# Substitutions in a minibinder against a chorismate mutase domain-containing protein

The target was a chorismate mutase domain-containing protein from Bacillota.

Target sequence: MELTEIRNKIDALDEEIKALLLQRLACSKEVAEAKASEGETKIYRADREEAILERLGNDVPEAVRREYLAIVRKIMETSRMYQYGLLYDWNPAQYDGLFANVPYEFPSRKVKILLTRPNRPNAMSSILSMVGDYGYNMEKMELLSYTEDRQAVRFLLTVRGDLSERHMQKLMVQLAGESRDFCIMEVLR

Starting binder: VESLADLLIDAFNDSFLDEIAKIFKVVTGESSFDPDEEGATLTIDFDSDDEDEAMARLRAYME

Co-folded model of the target and the binder:
Amino acid sequence: MELTEIRNKIDALDEEIKALLLQRLACSKEVAEAKASEGETKIYRADREEAILERLGNDVPEAVRREYLAIVRKIMETSRMYQYGLLYDWNPAQYDGLFANVPYEFPSRKVKILLTRPNRPNAMSSILSMVGDYGYNMEKMELLSYTEDRQAVRFLLTVRGDLSERHMQKLMVQLAGESRDFCIMEVLR
Amino acid sequence: VESLADLLIDAFNDSFLDEIAKIFKVVTGESSFDPDEEGATLTIDFDSDDEDEAMARLRAYME
Repeated sequence: MELTEIRNKIDALDEEIKALLLQRLACSKEVAEAKASEGETKIYRADREEAILERLGNDVPEAVRREYLAIVRKIMETSRMYQYGLLYDWNPAQYDGLFANVPYEFPSRKVKILLTRPNRPNAMSSILSMVGDYGYNMEKMELLSYTEDRQAVRFLLTVRGDLSERHMQKLMVQLAGESRDFCIMEVLR
Repeated sequence: VESLADLLIDAFNDSFLDEIAKIFKVVTGESSFDPDEEGATLTIDFDSDDEDEAMARLRAYME
């Protein structure tokens, strides 16, 4: 089979994948609408997402299972990103506490963020992926301490970006929604 | 384009808590760290002049 024929097959598949992903994002918006109507802000359910990955991966050929699961994980990650953004757009006042005494109306160069992450698979990689998916750069990642029960870890993150941008505020909303003890510690101009 | 952040994402996949601290030690080159001790921290600086060396250590660890 010639390379041109293979590329044509891929192009056709990409159109089908596009249509299904857009339908899936429409379902993600419906989930966000239902959560907004209930006043619920919790989007991320790690136990549910792990169960989905296990179920879908169980009958995938071993030769491509890792690649397939990486794709599914990214689909779910971007779905959550979309939902957090919608919730923030629809009712920013619900998140006033997150930005209390935070000077986000002026341009900034970076922010320092304190948060606690649970001891779960991918808890740390998701932070790096999330920051990168929003288009921002992590300047520093500091491992501060374990919690007393050693079930979680405290981090101080330095993220480059302008907190006056709605998009960076959405990153804060997602980091806070997926972490414990989230606090914007410093905004640097 | 491969970066320290990209490589760390791979290293942290399916990591447990003990593995997280070990990865931090590998990247920073630190030989001692007590996460229960106040004031003792490990810092990954993504702007460091040592990024190439950190990536080399992390690649070796991941093999």

All structures and binding effects described here were predicted by computation, and none was measured in a laboratory.

## P35→F

The binder was modified through P35→F, and its predicted affinity fell sharply. In the starting design, this loop proline lay against target Y146 and shared a backbone hydrogen bond with it. The variant had no reliable binding pose, perhaps because the loop needed proline's rigidity or compact shape. The starting design remained the incumbent.

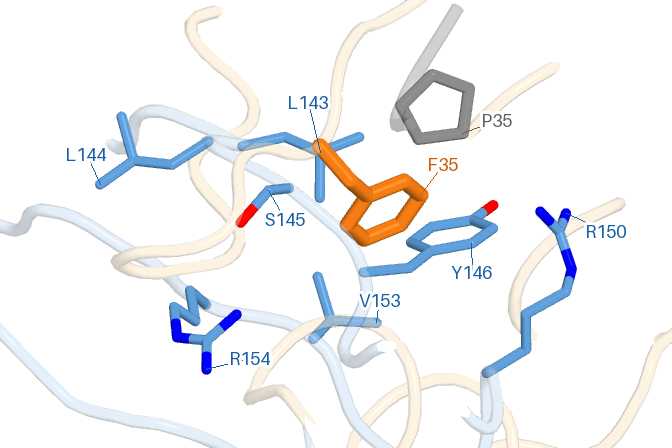
P35→F overlaid on the earlier pose near target S145, Y146 and R150, with the old side chain gray, the new one orange and target residues blue. Dashes in these pictures mark polar contacts in a single prediction; the text follows the consensus of the predictions, so the two can differ.

## D14→K

The D14→K change seemed to do nothing to predicted binding. This binder loop residue lost its backbone hydrogen bond to target N122, while binder F46 gained contact with target L128. Neither that bond nor the negative charge appeared essential, and the incumbent stayed.

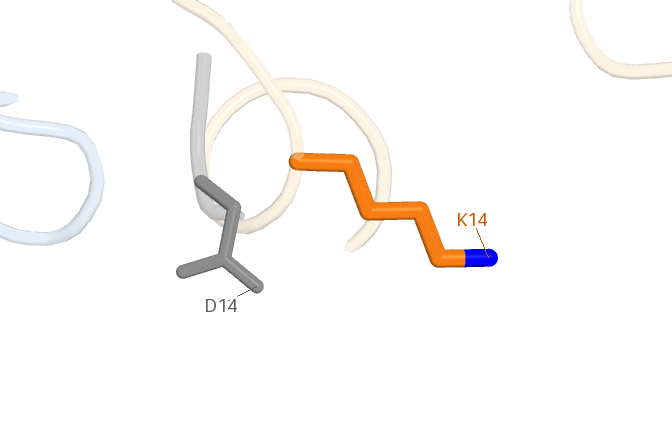
D14→K, with the old binder overlaid on the new pose and no target residue close enough to draw.

## S15→A

With S15→A, the binder was predicted to bind far worse. The loop serine had only grazed target R120 and P121, so its contacts did not explain why the variant could not be placed reliably. Its hydroxyl may have helped shape the binder's own loop.

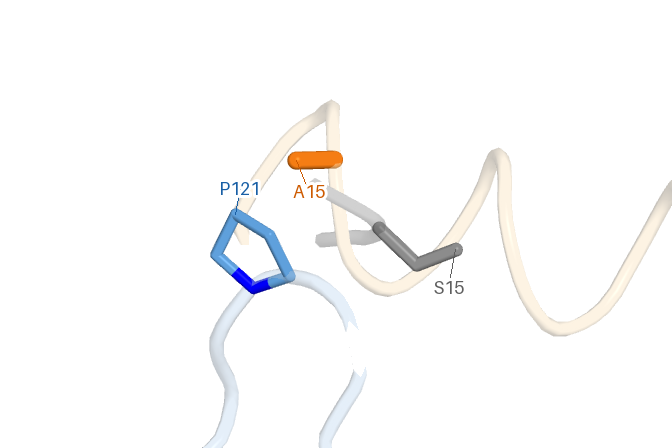
S15→A beside target P121.

## F46→E

Modifying the binder through F46→E greatly lowered its computed affinity. The loop phenylalanine had rested on target M138, E139 and K140, with a backbone hydrogen bond to E139. No convincing pose emerged for glutamate, which probably sacrificed aromatic packing while bringing a negative charge close to target E139.

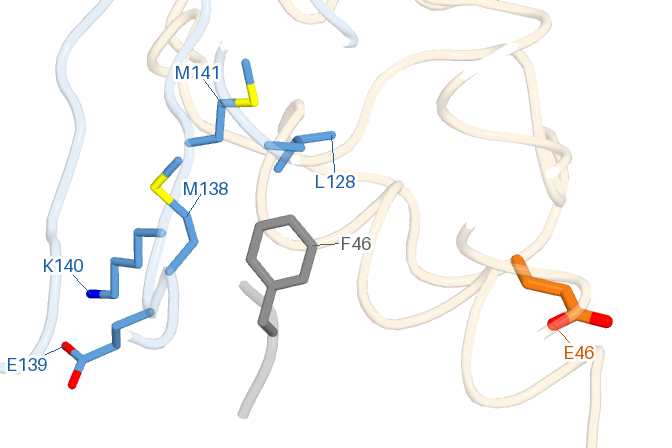
F46→E overlaid on the earlier pose near target M138, E139 and K140.

## F33→L

The F33→L change seemed to leave modelled binding about the same, and it was not kept. The smaller loop side chain no longer reached target L143, and binder L17 lost its hydrogen bond to target N119 and its packing against Y146 and V153. New contacts may have compensated: binder F12 and S15 met target P121, and binder I20 met target N119.

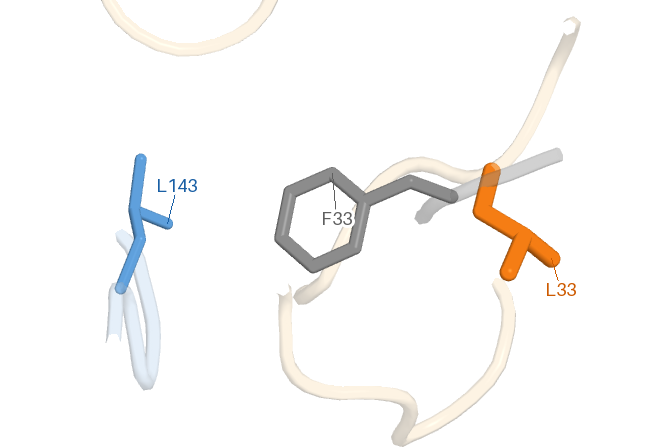
F33→L beside target L143.

## D18→H

When D18→H was made, the binder was expected to bind far worse. D18, in the binder's second helix, had made only glancing contact with target Y146 and R150, yet the variant had no dependable pose. Losing a negative charge near that arginine was a plausible cause.

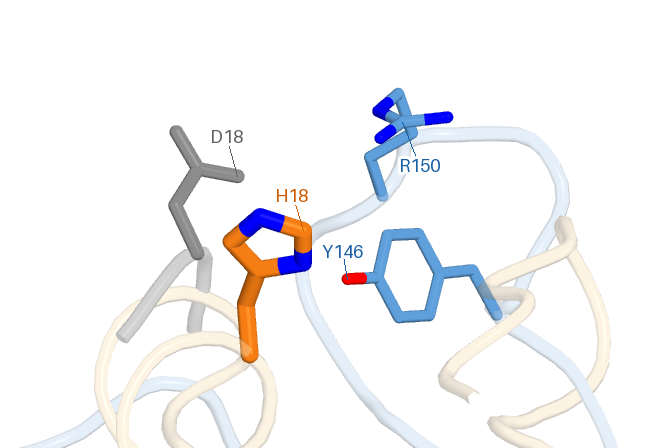
D18→H overlaid on the earlier pose near target Y146 and R150.

## F46→H

The binder was altered through F46→H, and its predicted affinity dropped steeply. Its loop could no longer be placed with confidence against target M138, E139 and K140. Histidine retained a ring, but a smaller and more polar one, suggesting that the site favored hydrophobic bulk as well as a flat shape.

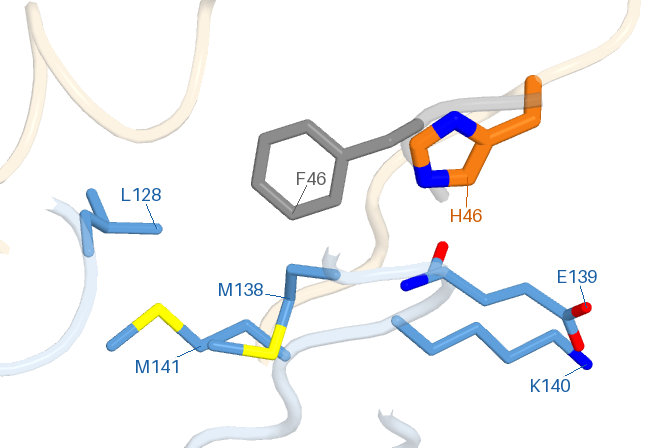
F46→H overlaid on the earlier pose near target M138, E139 and K140.

## I9→D

The I9→D change seemed to hurt predicted binding badly. From the binder's first helix, I9 had packed against target S125, L128 and S129, also in a helix. The variant lacked a reliable pose, probably because a short, charged side chain was costly to bury beside the target's leucine.

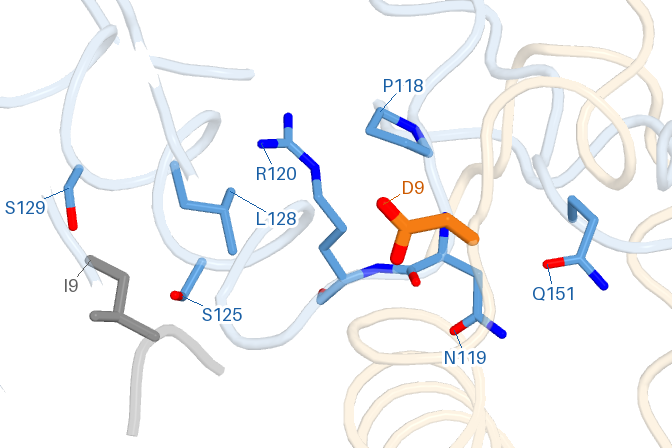
I9→D overlaid on the earlier pose near target S125, L128 and S129.

## L42→I + F46→V

With L42→I + F46→V, the binder was modelled to bind far worse. L42, in the binder's strand, had shared a backbone hydrogen bond with target L143, while binder F46 had covered target M138 through K140. No trustworthy pose remained, although both replacements were hydrophobic. Valine may have been too small to replace the ring, but the two effects could not be separated.

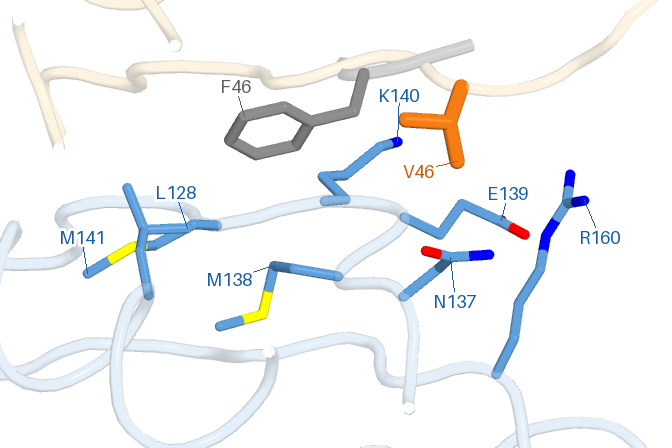
F46→V near target L128, M138, E139, K140 and M141.

## E63→R

Changing the binder through E63→R lowered its predicted affinity. This C-terminal residue had no persistent contact with the target, yet reversing its charge left the pose uncertain. The contacts offered no explanation.

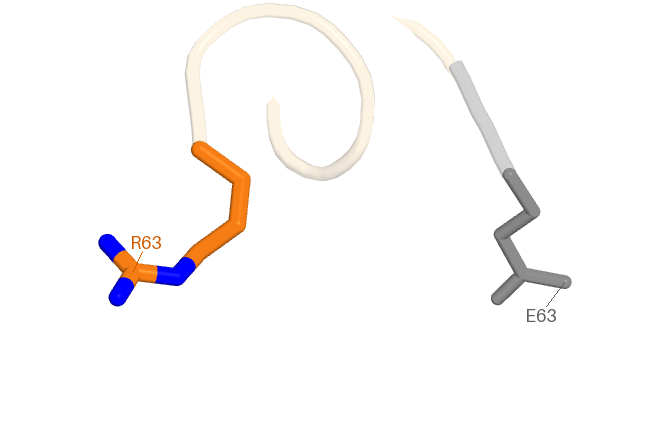
E63→R overlaid on the earlier pose, with no target residue close enough to draw.

## F12→Q

The F12→Q change seemed to do severe harm to computed binding. F12, in the binder's first helix, had lain across target M124, S125 and L128. Glutamine gave no convincing pose, presumably because its polar amide was a poor replacement for a ring against methionine and leucine.

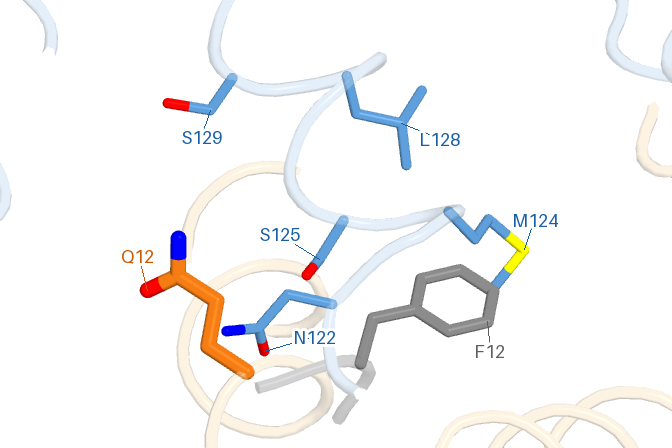
F12→Q near target M124, S125 and L128.

## I9→S + F46→N

Once I9→S + F46→N was made, the binder was predicted to bind much more weakly. Small polar residues replaced both the isoleucine facing target L128 and the phenylalanine facing target M138 through K140, and the variant could not be positioned reliably. Lost hydrophobic packing fitted the earlier results at both positions, though neither substitution could be blamed alone.

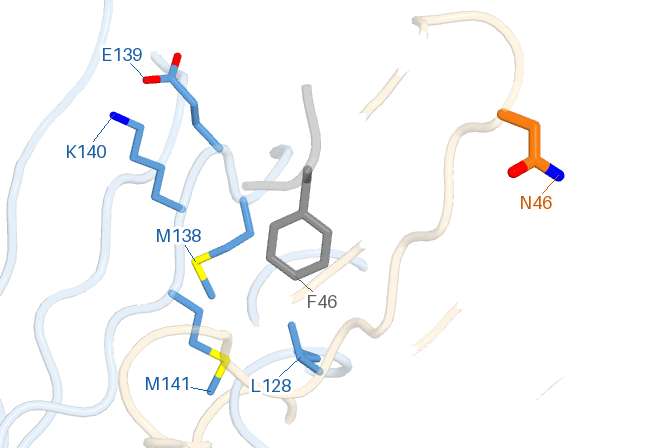
F46→N overlaid on the earlier pose near target M138, E139 and K140.

## N13→G

The binder was modified through N13→G, and its expected affinity fell. N13, in the loop after the binder's first helix, had hydrogen-bonded to target S125. Glycine left no dependable pose, possibly because removing the side chain also loosened the loop. The starting design was still the incumbent.

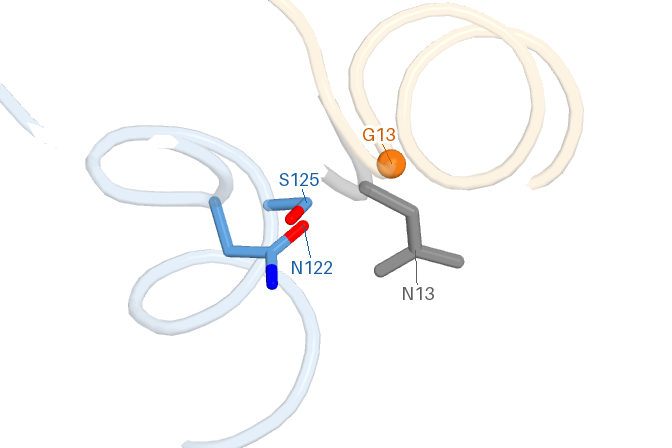
N13→G near target N122 and S125.

## D47→E

The D47→E change seemed to help predicted binding. Binder D47, in a loop, had formed a salt bridge with target R160 while sitting near the like charge of target E139. Glutamate kept both relationships and also packed against both residues, probably thanks to its extra methylene.

Elsewhere, binder F12 traded target L128 for P121, binder I20 reached target F155, and binder F24 reached target M124. Hydrogen bonds from binder N13 to target S125 and from binder L17 to target N119 were lost. This variant became the incumbent.

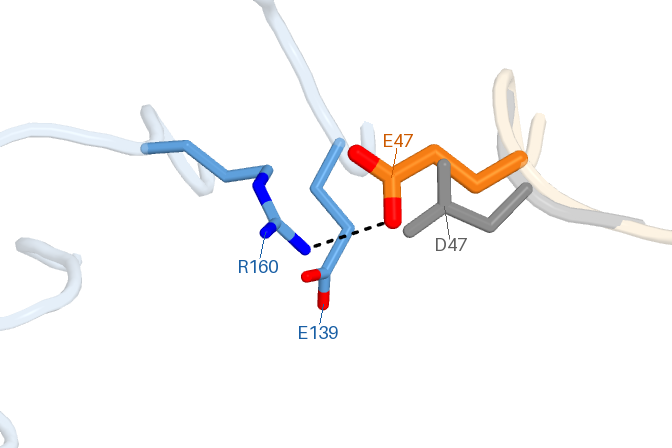
D47→E beside target E139 and R160.

## E38→P + L42→V

With E38→P + L42→V added, the binder was predicted to bind better. In the binder's strand, V42 kept the backbone hydrogen bond to target L143 and added packing against it. Binder loop position 38 had no lasting target contact before or after. Valine's preference for strands or proline's stiffening of the loop could have contributed, but neither was tested alone.

Binder F12 returned from target P121 to L128, and binder N13 regained its bond to target S125. Binder I20 shifted from target F155 to M124, which binder F24 stopped touching. Both substitutions were carried forward.

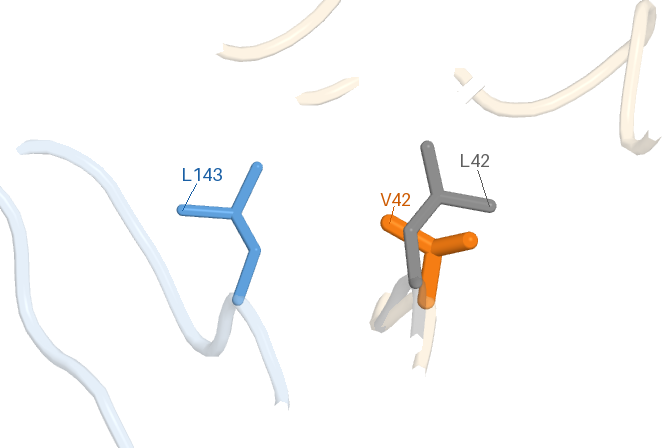
L42→V beside target L143.

## F46→P + E47→D

Modifying the incumbent through F46→P + E47→D sent its computed affinity far down. Binder F46 had contacted target L128 and M138 through M141, while binder E47 had bridged to target R160. The variant had no reliable pose and was dropped. Proline removed both the aromatic ring and the backbone NH, possibly disrupting pairing with target E139, while aspartate undid an earlier gain; their shares of the loss were unknown.

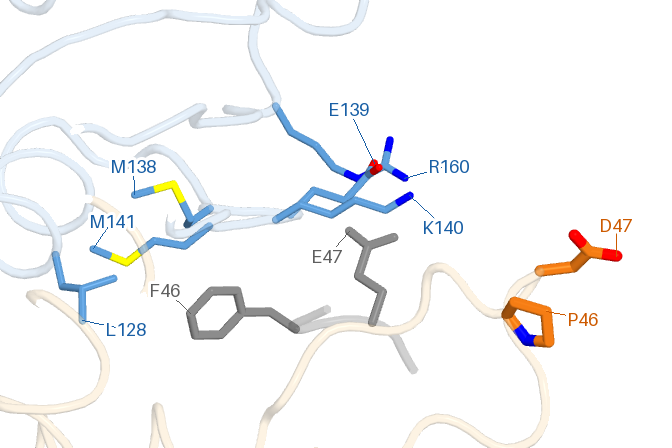
F46→P + E47→D overlaid on the earlier pose near target M138, E139, K140 and R160.

## F16→D

The F16→D change seemed to improve modelled binding. Neither residue at this binder loop position touched the target steadily, so the effect was probably indirect, perhaps from replacing an exposed hydrophobic ring with a charge suited to water.

Binder F24 regained target M124, and backbone hydrogen bonds formed from binder P35 to target Y146 and from binder G39 to target S145. Binder N13 lost its bond to target S125, and binder F46 left target L128. The variant became the incumbent.

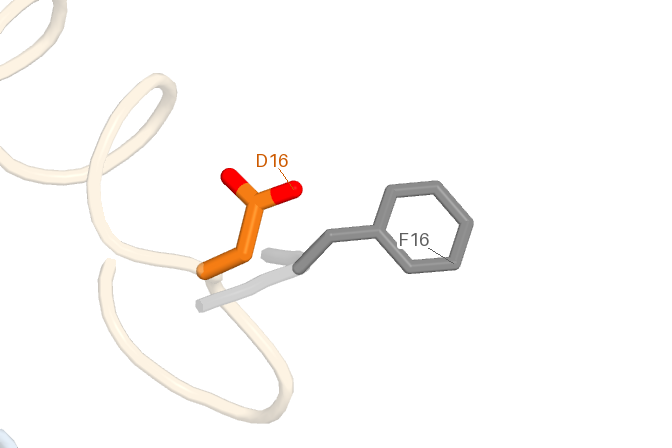
F16→D, with no target residue close enough to draw.

## E63→Q

When E63→Q was made, the binder was expected to bind about equally well. Its C-terminal residue had no steady target contact in either form. A neutral side chain was thus tolerated where arginine had not been, suggesting that the negative charge itself was dispensable. The incumbent was retained.

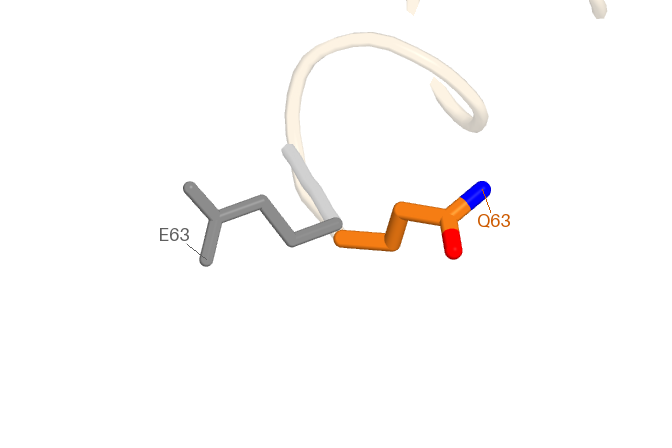
E63→Q, with no target residue within drawing range.

## F16→D + E38→P + L42→V + D47→E

The best design overall carried these four substitutions. It was predicted to bind far better than the start, with a confidently modelled interface.

Final binder: VESLADLLIDAFNDSDLDEIAKIFKVVTGESSFDPDEPGATVTIDFESDDEDEAMARLRAYME

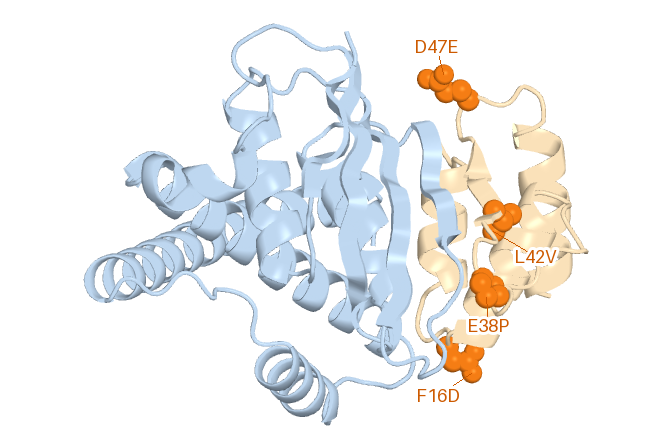
The final complex, with the target pale blue, the binder pale orange and the side chains that differ from the start as orange spheres.

## What the predictions favored

The predictions favored a binder that paired its backbone with the target's strand edge. Binder A40, V42, I44 and F46 hydrogen-bonded to target S145, L143, M141 and E139, respectively, and binder P35 extended the pairing to target Y146. Proline was preferred to phenylalanine at binder position 35, while valine at 42 was favored together with proline at 38. Position 46 appeared to need a large hydrophobic ring, since every variant that replaced it fared far worse.

Hydrophobic side chains were also favored at binder I9 and F12, against the target helix bearing M124 and L128. Binder L17, I20 and F24 added packing from the second helix, although no substitutions tested them. Acidic residues suited the target's arginines: binder D18 and D36 bridged to target R150 in the final design, and glutamate was preferred to aspartate at binder position 47, opposite target R160.

The predictions disfavored polar replacements at binder positions 9, 12 and 46, histidine at 18, and trimming the loop side chains of N13 and S15. Away from direct contact, they favored aspartate over phenylalanine at binder position 16, and glutamate or glutamine over arginine at 63.